# Shaping a minibinder against a GYD domain protein

A leucine stands out on one helix of the target, an oily side chain among glutamates, an aspartate and arginines. The target is a GYD domain-containing protein from the Terrabacteria group, and the sequence shown may be one domain of it.

Target sequence: MPIYLMLTTLTGKGVQTLKSNPGRLREVNRDVEELGAHVLHQWASLGAYDFVNVVEAPDDLTIARVSVALGARGSAKIESLPLVEVDALLQSLEG

Starting binder: SDEELAAEYAGDEPDDDLEADVRLNIRIIRQNIADSRRKLAATGGSGPEGRKYARLLRRLRRNLRKSRRRLRAVRRANEAARAAQ

The predicted pose of the binder on its target:
Amino acid sequence: MPIYLMLTTLTGKGVQTLKSNPGRLREVNRDVEELGAHVLHQWASLGAYDFVNVVEAPDDLTIARVSVALGARGSAKIESLPLVEVDALLQSLEG
Amino acid sequence: SDEELAAEYAGDEPDDDLEADVRLNIRIIRQNIADSRRKLAATGGSGPEGRKYARLLRRLRRNLRKSRRRLRAVRRANEAARAAQ
Repeated sequence: MPIYLMLTTLTGKGVQTLKSNPGRLREVNRDVEELGAHVLHQWASLGAYDFVNVVEAPDDLTIARVSVALGARGSAKIESLPLVEVDALLQSLEG
Repeated sequence: SDEELAAEYAGDEPDDDLEADVRLNIRIIRQNIADSRRKLAATGGSGPEGRKYARLLRRLRRNLRKSRRRLRAVRRANEAARAAQ
């Protein structure tokens, strides 16, 4: 199943929501699972992004729908990168 | 249970943003179901791709039921919070 890197930056609203109700992150994770994606790894990060997730999903459209659902709240901006295993890429070039 | 889930959302203030978020989830899951049904039909309902979409549809239908339970629980908690104000 395809793997994606999801990079999240909280908006000012998102920071306030997390500060006043930290349990809201649990609800976000439920939303992602219910929308058909599965979080394999999750980190809070330092620097340009606030959360980093490695996510499994059946296709790009599923990831796009997750991103719309989360972004529509005004709490976060999400950048998603499809990932390809390096060994698979190398094998395809060695043909 | 529905009762355990409703207790999870009990609070002093209604959370209209959470309620709207769960409603949006339900809309998106229904769209995913519709798209997956079309993809399953395009495979003829068989083979590796047919089995993939059949499994996905079962998962999406289960998730729709879970999201509908969440919505009922959140709505009940919000109604109770408004009544207490």

The binder has 85 residues and three helices. Helix 2 lies across the target's Leu35, while helices 1 and 3 reach the charged residues nearby. Every structure and outcome here is a computed prediction, untested by experiment. Each design swaps residues in the parent, the best binder so far, and is compared with it.

## 1. L56H + N63G

How does L56H + N63G, both in helix 3, rate as a change to binding?

Result: Beneficial, by prediction. The binder's Leu56 has no lasting contact, whereas His56 rests against the target's Gly36 and Pro58. Gly63 gives up the asparagine's hydrogen bond to the backbone of target Glu34, and binder Tyr9 loses target Glu27. Binder Lys52, however, now reaches target Met1 and Pro58. The wider footprint may outweigh the losses, though neither swap can take sole credit. Both are kept.

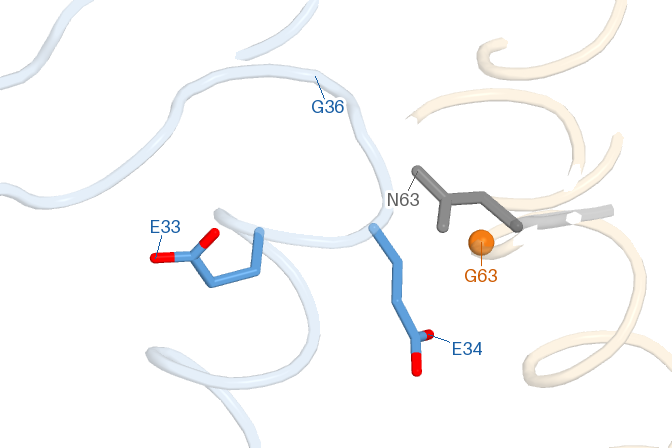
N63G near target Glu33, Glu34 and Gly36, with the old side chain gray, the new one orange and target residues blue. Only one of the repeated predictions is pictured each time, with dashes for its possible hydrogen bonds; the text goes by what most predictions agree on, which may be fewer bonds.

## 2. D21N + H56F

Would D21N + H56F help or hurt the interaction?

Result: It is predicted to hurt. In helix 2, Asn21 still touches the target's Arg73 but lacks the charge for aspartate's salt bridge. Phe56 keeps the histidine's contacts and adds target Thr62. The lost charge is a tempting explanation, but this pair cannot tell us which swap is responsible. The parent stays.

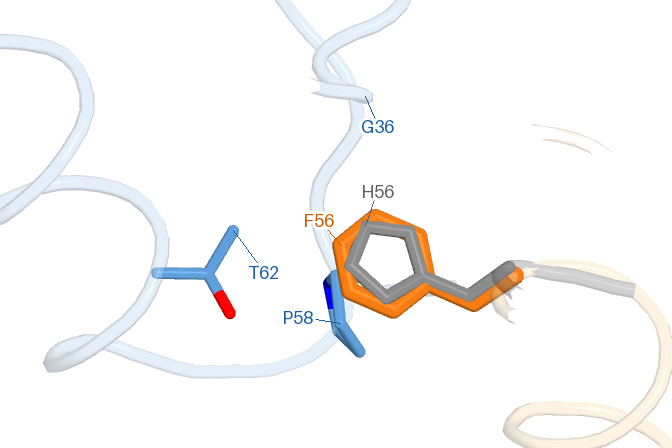
H56F beside target Gly36, Pro58 and Thr62.

## 3. N32R + R55N

Would N32R + R55N strengthen the binder's grip?

Result: No, the predicted grip is far weaker. In the parent, Asn32 of helix 2 hydrogen-bonds to the target's Arg65 and Leu35 backbone, while Arg55 of helix 3 leans on target Met1. The variant has no reliable modelled placement, so its contacts are unknown. A long, positive side chain at 32 could plausibly crowd and repel target Arg65. Neither swap is kept.

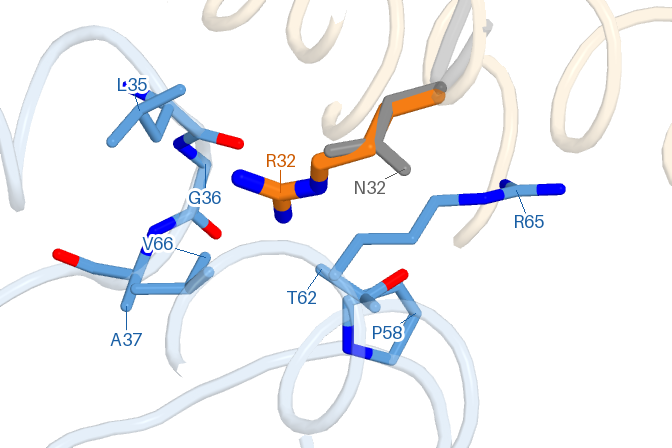
N32R laid onto the parent's pose, near target Leu35, Thr62 and Arg65.

## 4. R23A + N32S

Would R23A + N32S, both in helix 2, bind more weakly or more strongly than the parent?

Result: More strongly, the prediction says. Position 23 has no stable target contact with either residue. Ser32 drops the bond to the target's Leu35 backbone but still hydrogen-bonds to Arg65 and now nestles against it. Binder Tyr9 regains target Glu27, and binder Tyr53 meets target Asp59. A small polar residue seems to fit at 32, although Ala23 may contribute indirectly. Both swaps carry forward.

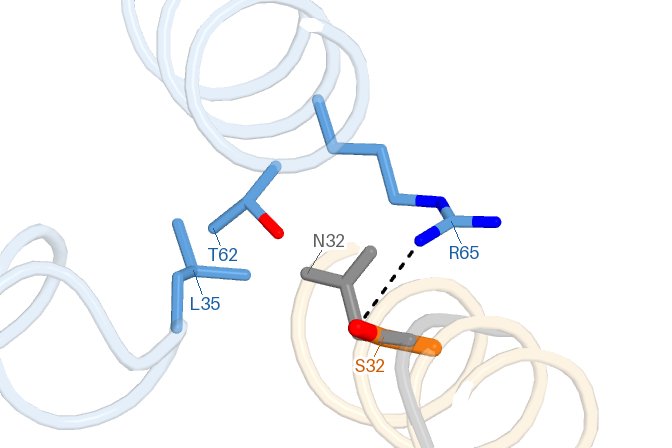
N32S among target Leu35, Thr62 and Arg65.

## 5. V22L

What rating does V22L earn as a change to binding?

Result: Beneficial, in the model. The binder's Val22, in helix 2, has no persistent contact, and Leu22 only grazes the target's Asp31. That hardly explains the gain. Leucine favors helices more than valine does, so it may steady the binder itself. Leu22 joins the parent.

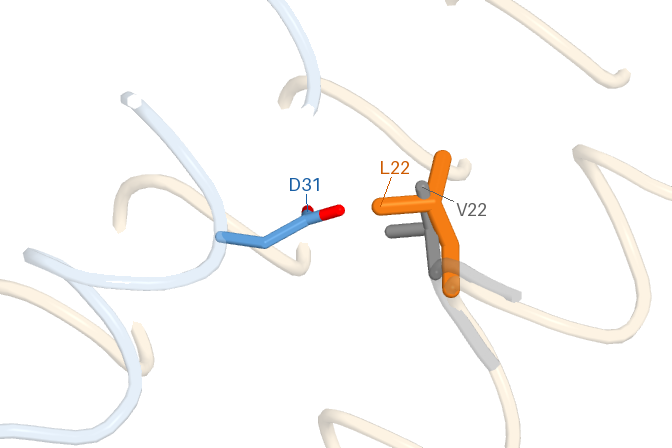
V22L near target Asp31.

## 6. R55H

Does R55H help the interaction or hurt it?

Result: Neither, really, as computed. The binder's Arg55 touches the target's Met1 and forms a salt bridge with Glu56. His55 keeps only the Met1 contact, suggesting that this bridge adds little. The parent retains arginine.

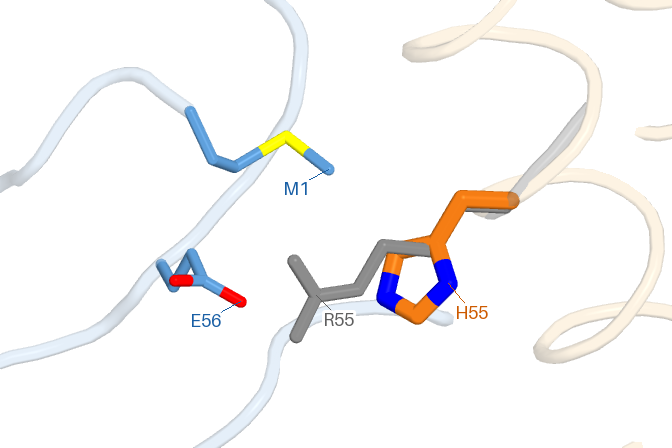
R55H beside target Met1 and Glu56.

## 7. D21I

Does D21I tighten the hold on the target?

Result: No, predicted binding stays roughly where it was. Ile21 lies against the target's Arg73 without aspartate's salt bridge, perhaps compensating through contact with the arginine's carbon chain. Charge here looks dispensable, which cautions against blaming design 2 on that loss alone. Asp21 stays.

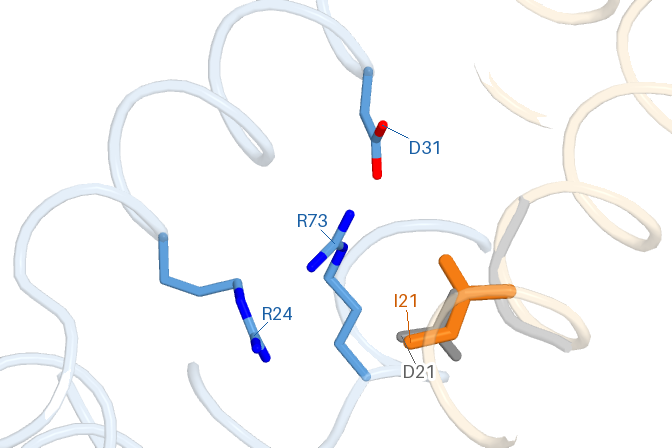
D21I near target Arg24, Asp31 and Arg73.

## 8. L18E + R70K

Is L18E + R70K a weaker or a stronger binder than the parent?

Result: Far weaker, by prediction. In helix 2, Glu18 replaces a lightly touching leucine and forms salt bridges with the target's Arg24 and Arg73. In helix 3, Arg70 bridges target Glu27, Asp31 and Glu34, whereas Lys70 lets go of Glu27. Binder Glu8 also loses its bridge to target Arg30, and binder Tyr9 its hydrogen bond to Glu27.

Lysine keeps the charge but lacks arginine's broad tip, which may be needed to span this acidic cluster. Glu18 could share the blame, and both swaps are discarded.

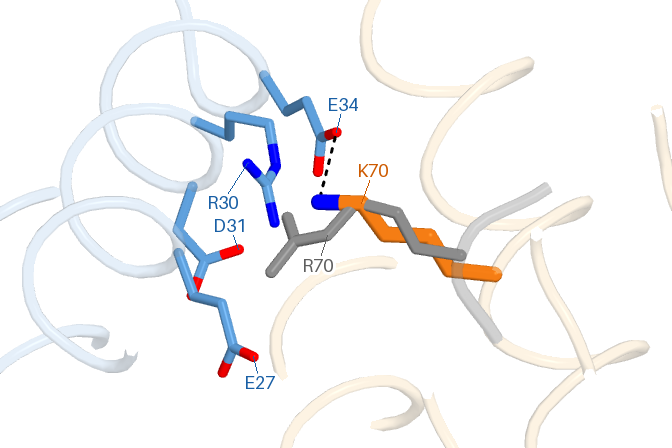
R70K facing target Glu27, Arg30, Asp31 and Glu34.

## 9. A6V + V74I

How should we rate A6V + V74I for binding?

Result: Beneficial, according to the model. Binder position 6 in helix 1 and position 74 in helix 3 make no sustained target contact before or after, so contacts do not explain the gain. Slightly larger hydrophobic side chains might improve the binder's internal packing. Both enter the parent.

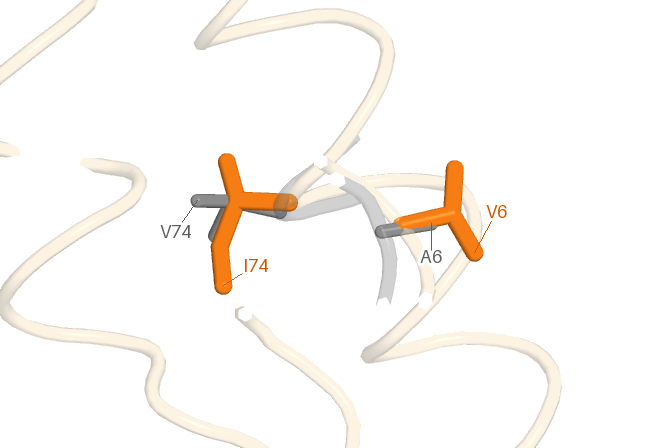
A6V + V74I, with no target residue close enough to draw.

## 10. H56L

Would H56L, restoring the starting residue, help or hurt?

Result: Neither, as far as the prediction goes. His56 now touches the target's Gly36, Pro58 and Thr62, and hydrogen-bonds to Thr62. Leu56 keeps only Pro58. Elsewhere, binder Asp21 gains a salt bridge to target Arg24 while binder Lys39 loses one to target Asp59. These shifts may balance out, and histidine appears replaceable in this parent. His56 remains.

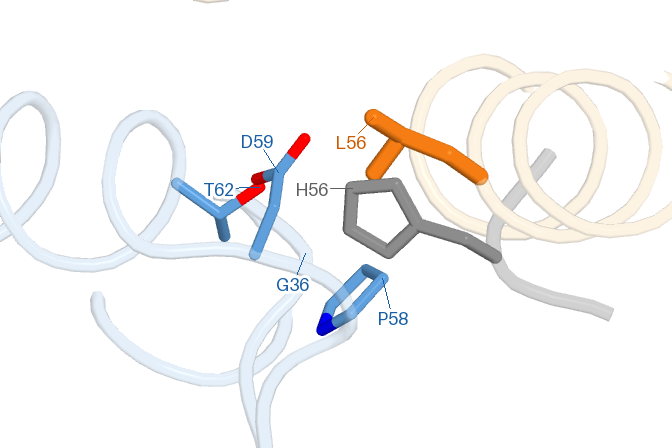
H56L near target Gly36, Pro58, Asp59 and Thr62.

## 11. Y9E + L18F

Would Y9E + L18F give a firmer grip?

Result: No, the modelled grip weakens sharply. In helix 1, Tyr9 hydrogen-bonds to the target's Glu27. Glu9 touches target Gly23 and Glu27 but sets one negative charge beside another, and binder Glu8 loses its bridge to target Arg30. Phe18 makes fuller contact with target Arg24 and Glu27. Repulsion at position 9 is a likely cause, though not isolated here. The parent is unchanged.

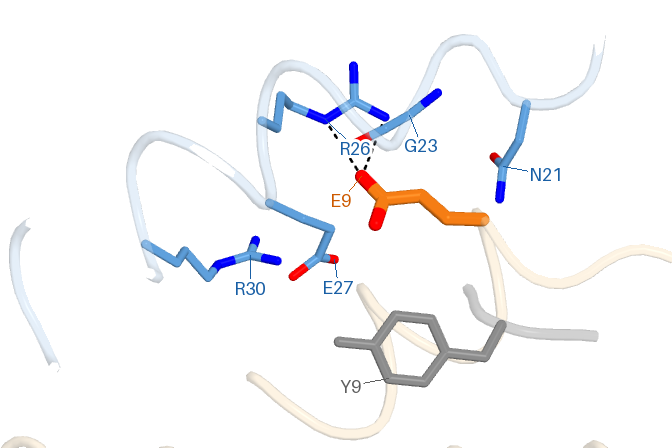
Y9E near target Arg26, Glu27 and Arg30, with the old binder laid onto the new pose.

## 12. K66T + R70M

Should we expect weaker or stronger binding from K66T + R70M, both in helix 3?

Result: Much weaker binding is predicted. Thr66 touches the target's Glu34, as the lysine does. Uncharged Met70 loses all of arginine's salt bridges and merely brushes target Arg30 and Glu34. Binder Tyr9 and Asp15 also lose target Glu27 and Arg24, respectively. With design 8, this points to Arg70 as an anchor, although both designs include another swap. Neither change is adopted.

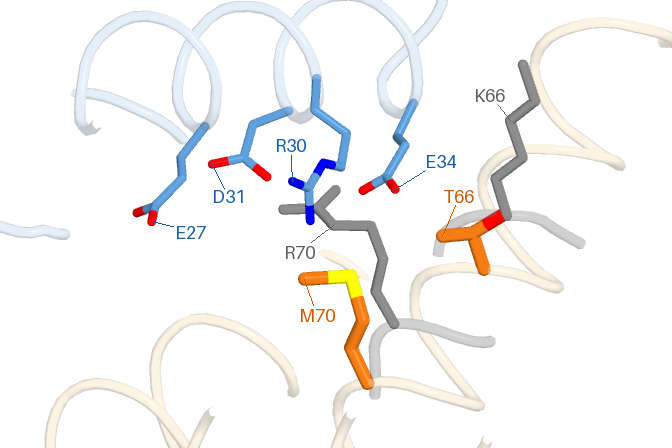
K66T + R70M near target Glu27, Arg30, Asp31 and Glu34.

## 13. H56R

How does H56R rate as a modification to binding?

Result: Very harmful, by prediction. Arg56 forms a salt bridge with the target's Asp59 but abandons Gly36, Pro58 and Thr62, while binder Lys39 loses its own bridge to Asp59. Leucine disrupts that bridge too without a penalty, so the trouble more likely lies in fitting a long, charged side chain onto this largely uncharged patch. His56 stays.

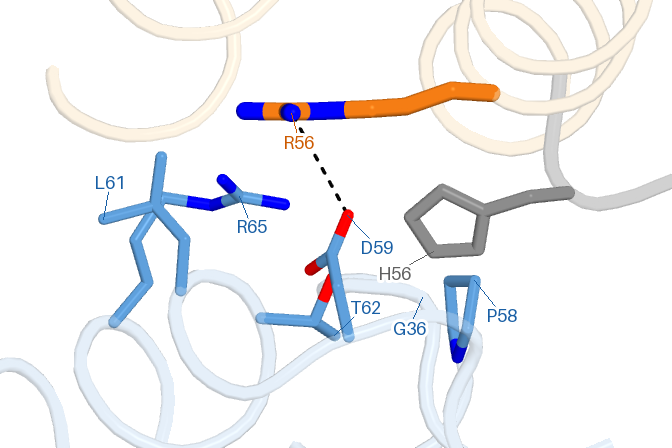
H56R near target Gly36, Pro58, Asp59, Thr62 and Arg65.

## 14. E8I

Will E8I help or hurt the interaction?

Result: It hurts badly in the model. Glu8, in helix 1, forms salt bridges with the target's Arg26 and Arg30, despite lying near the like-charged Glu27. Ile8 only skims Glu27. The lost attraction apparently matters much more than the repulsion relieved, and Glu8 is retained.

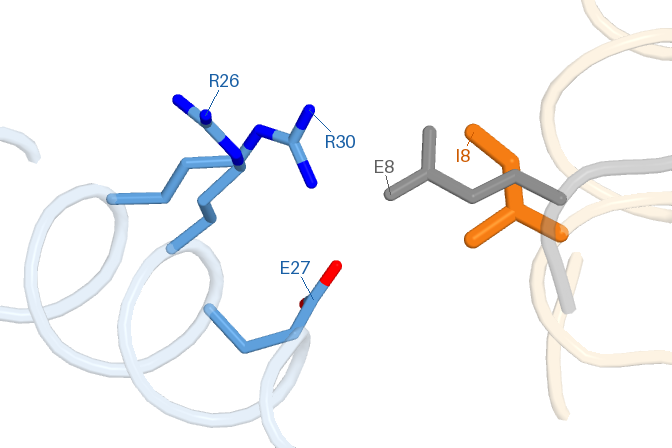
E8I beside target Arg26, Glu27 and Arg30.

## 15. E8I + H56F

Would E8I + H56F strengthen the hold on the target?

Result: No, the predicted hold is weaker. Ile8 again forfeits the salt bridges. Phe56 covers the target's Gly36, Pro58 and Thr62 without histidine's hydrogen bond, and binder Arg59 shifts from target His38 to bond with the Gly36 backbone. The drop is smaller than with E8I alone, so phenylalanine may offset some of the damage. The parent stands.

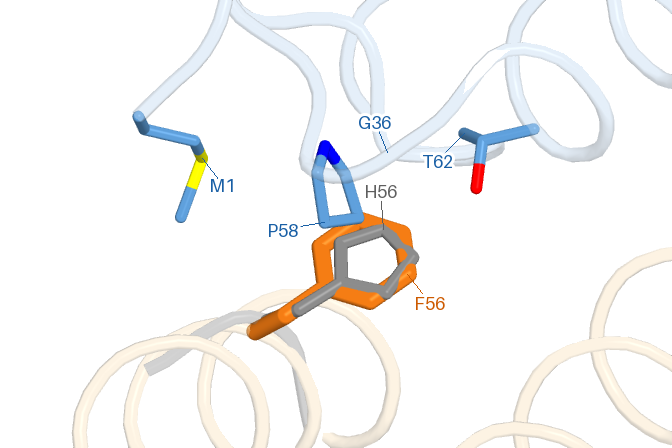
H56F near target Met1, Gly36, Pro58 and Thr62.

## 16. N25A

Would N25A bind more weakly than the parent, or more strongly?

Result: Far more weakly, as modelled. Asn25, in helix 2, hydrogen-bonds to the target's Asp31 and rests on Leu35. Alanine cannot make that bond and scarcely reaches Leu35. This central position seems to need both polarity and reach, so Asn25 stays.

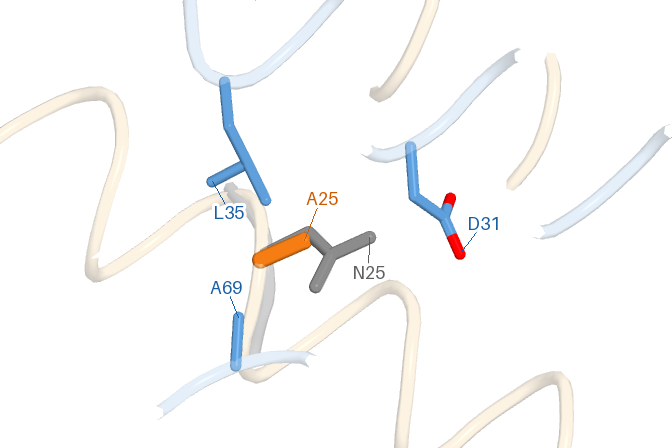
N25A near target Asp31, Leu35 and Ala69.

## What this target wants

The best binder is design 9, carrying A6V + V22L + R23A + N32S + L56H + N63G + V74I. Its modelled interface is confident, and it is predicted to bind far better than the start.

Final binder: SDEELVAEYAGDEPDDDLEADLALNIRIIRQSIADSRRKLAATGGSGPEGRKYARHLRRLRRGLRKSRRRLRAIRRANEAARAAQ

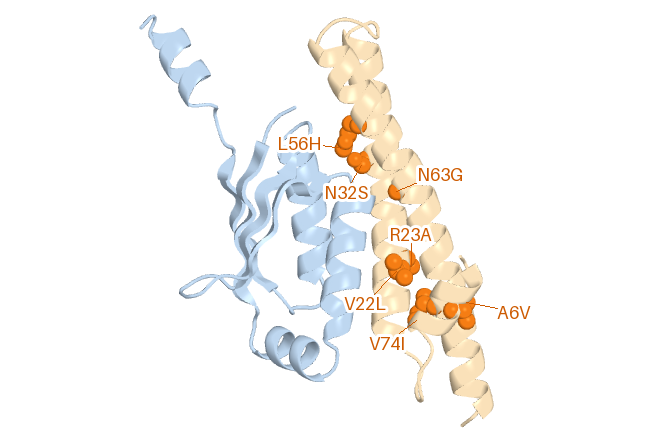
The final complex, with the target pale blue, the binder pale orange and side chains that differ from the start as orange spheres.

The predictions favor close matching of the target's charged helix. Single swaps support an acidic residue at binder position 8, facing target Arg26 and Arg30, and asparagine at 25, bonding to target Asp31. Paired swaps suggest keeping Arg70 against target Glu27, Asp31 and Glu34, and Tyr9 against Glu27.

In the middle, binder Ile28 and Ile29 cover target Leu35, though neither is varied here. A small polar residue at binder position 32 appears to suit target Arg65, and an uncharged one at 56, such as histidine or leucine, suits the patch around target Pro58. Binder positions 21 and 55 tolerate losing their salt bridges, and modest hydrophobic changes away from the main contacts can help.

The predictions argue against removing the charge at binder position 8, shrinking 25 to alanine or placing arginine at 56. Less certainly, they also disfavor arginine at 32, an acid at 9 and replacing Arg70, even with lysine.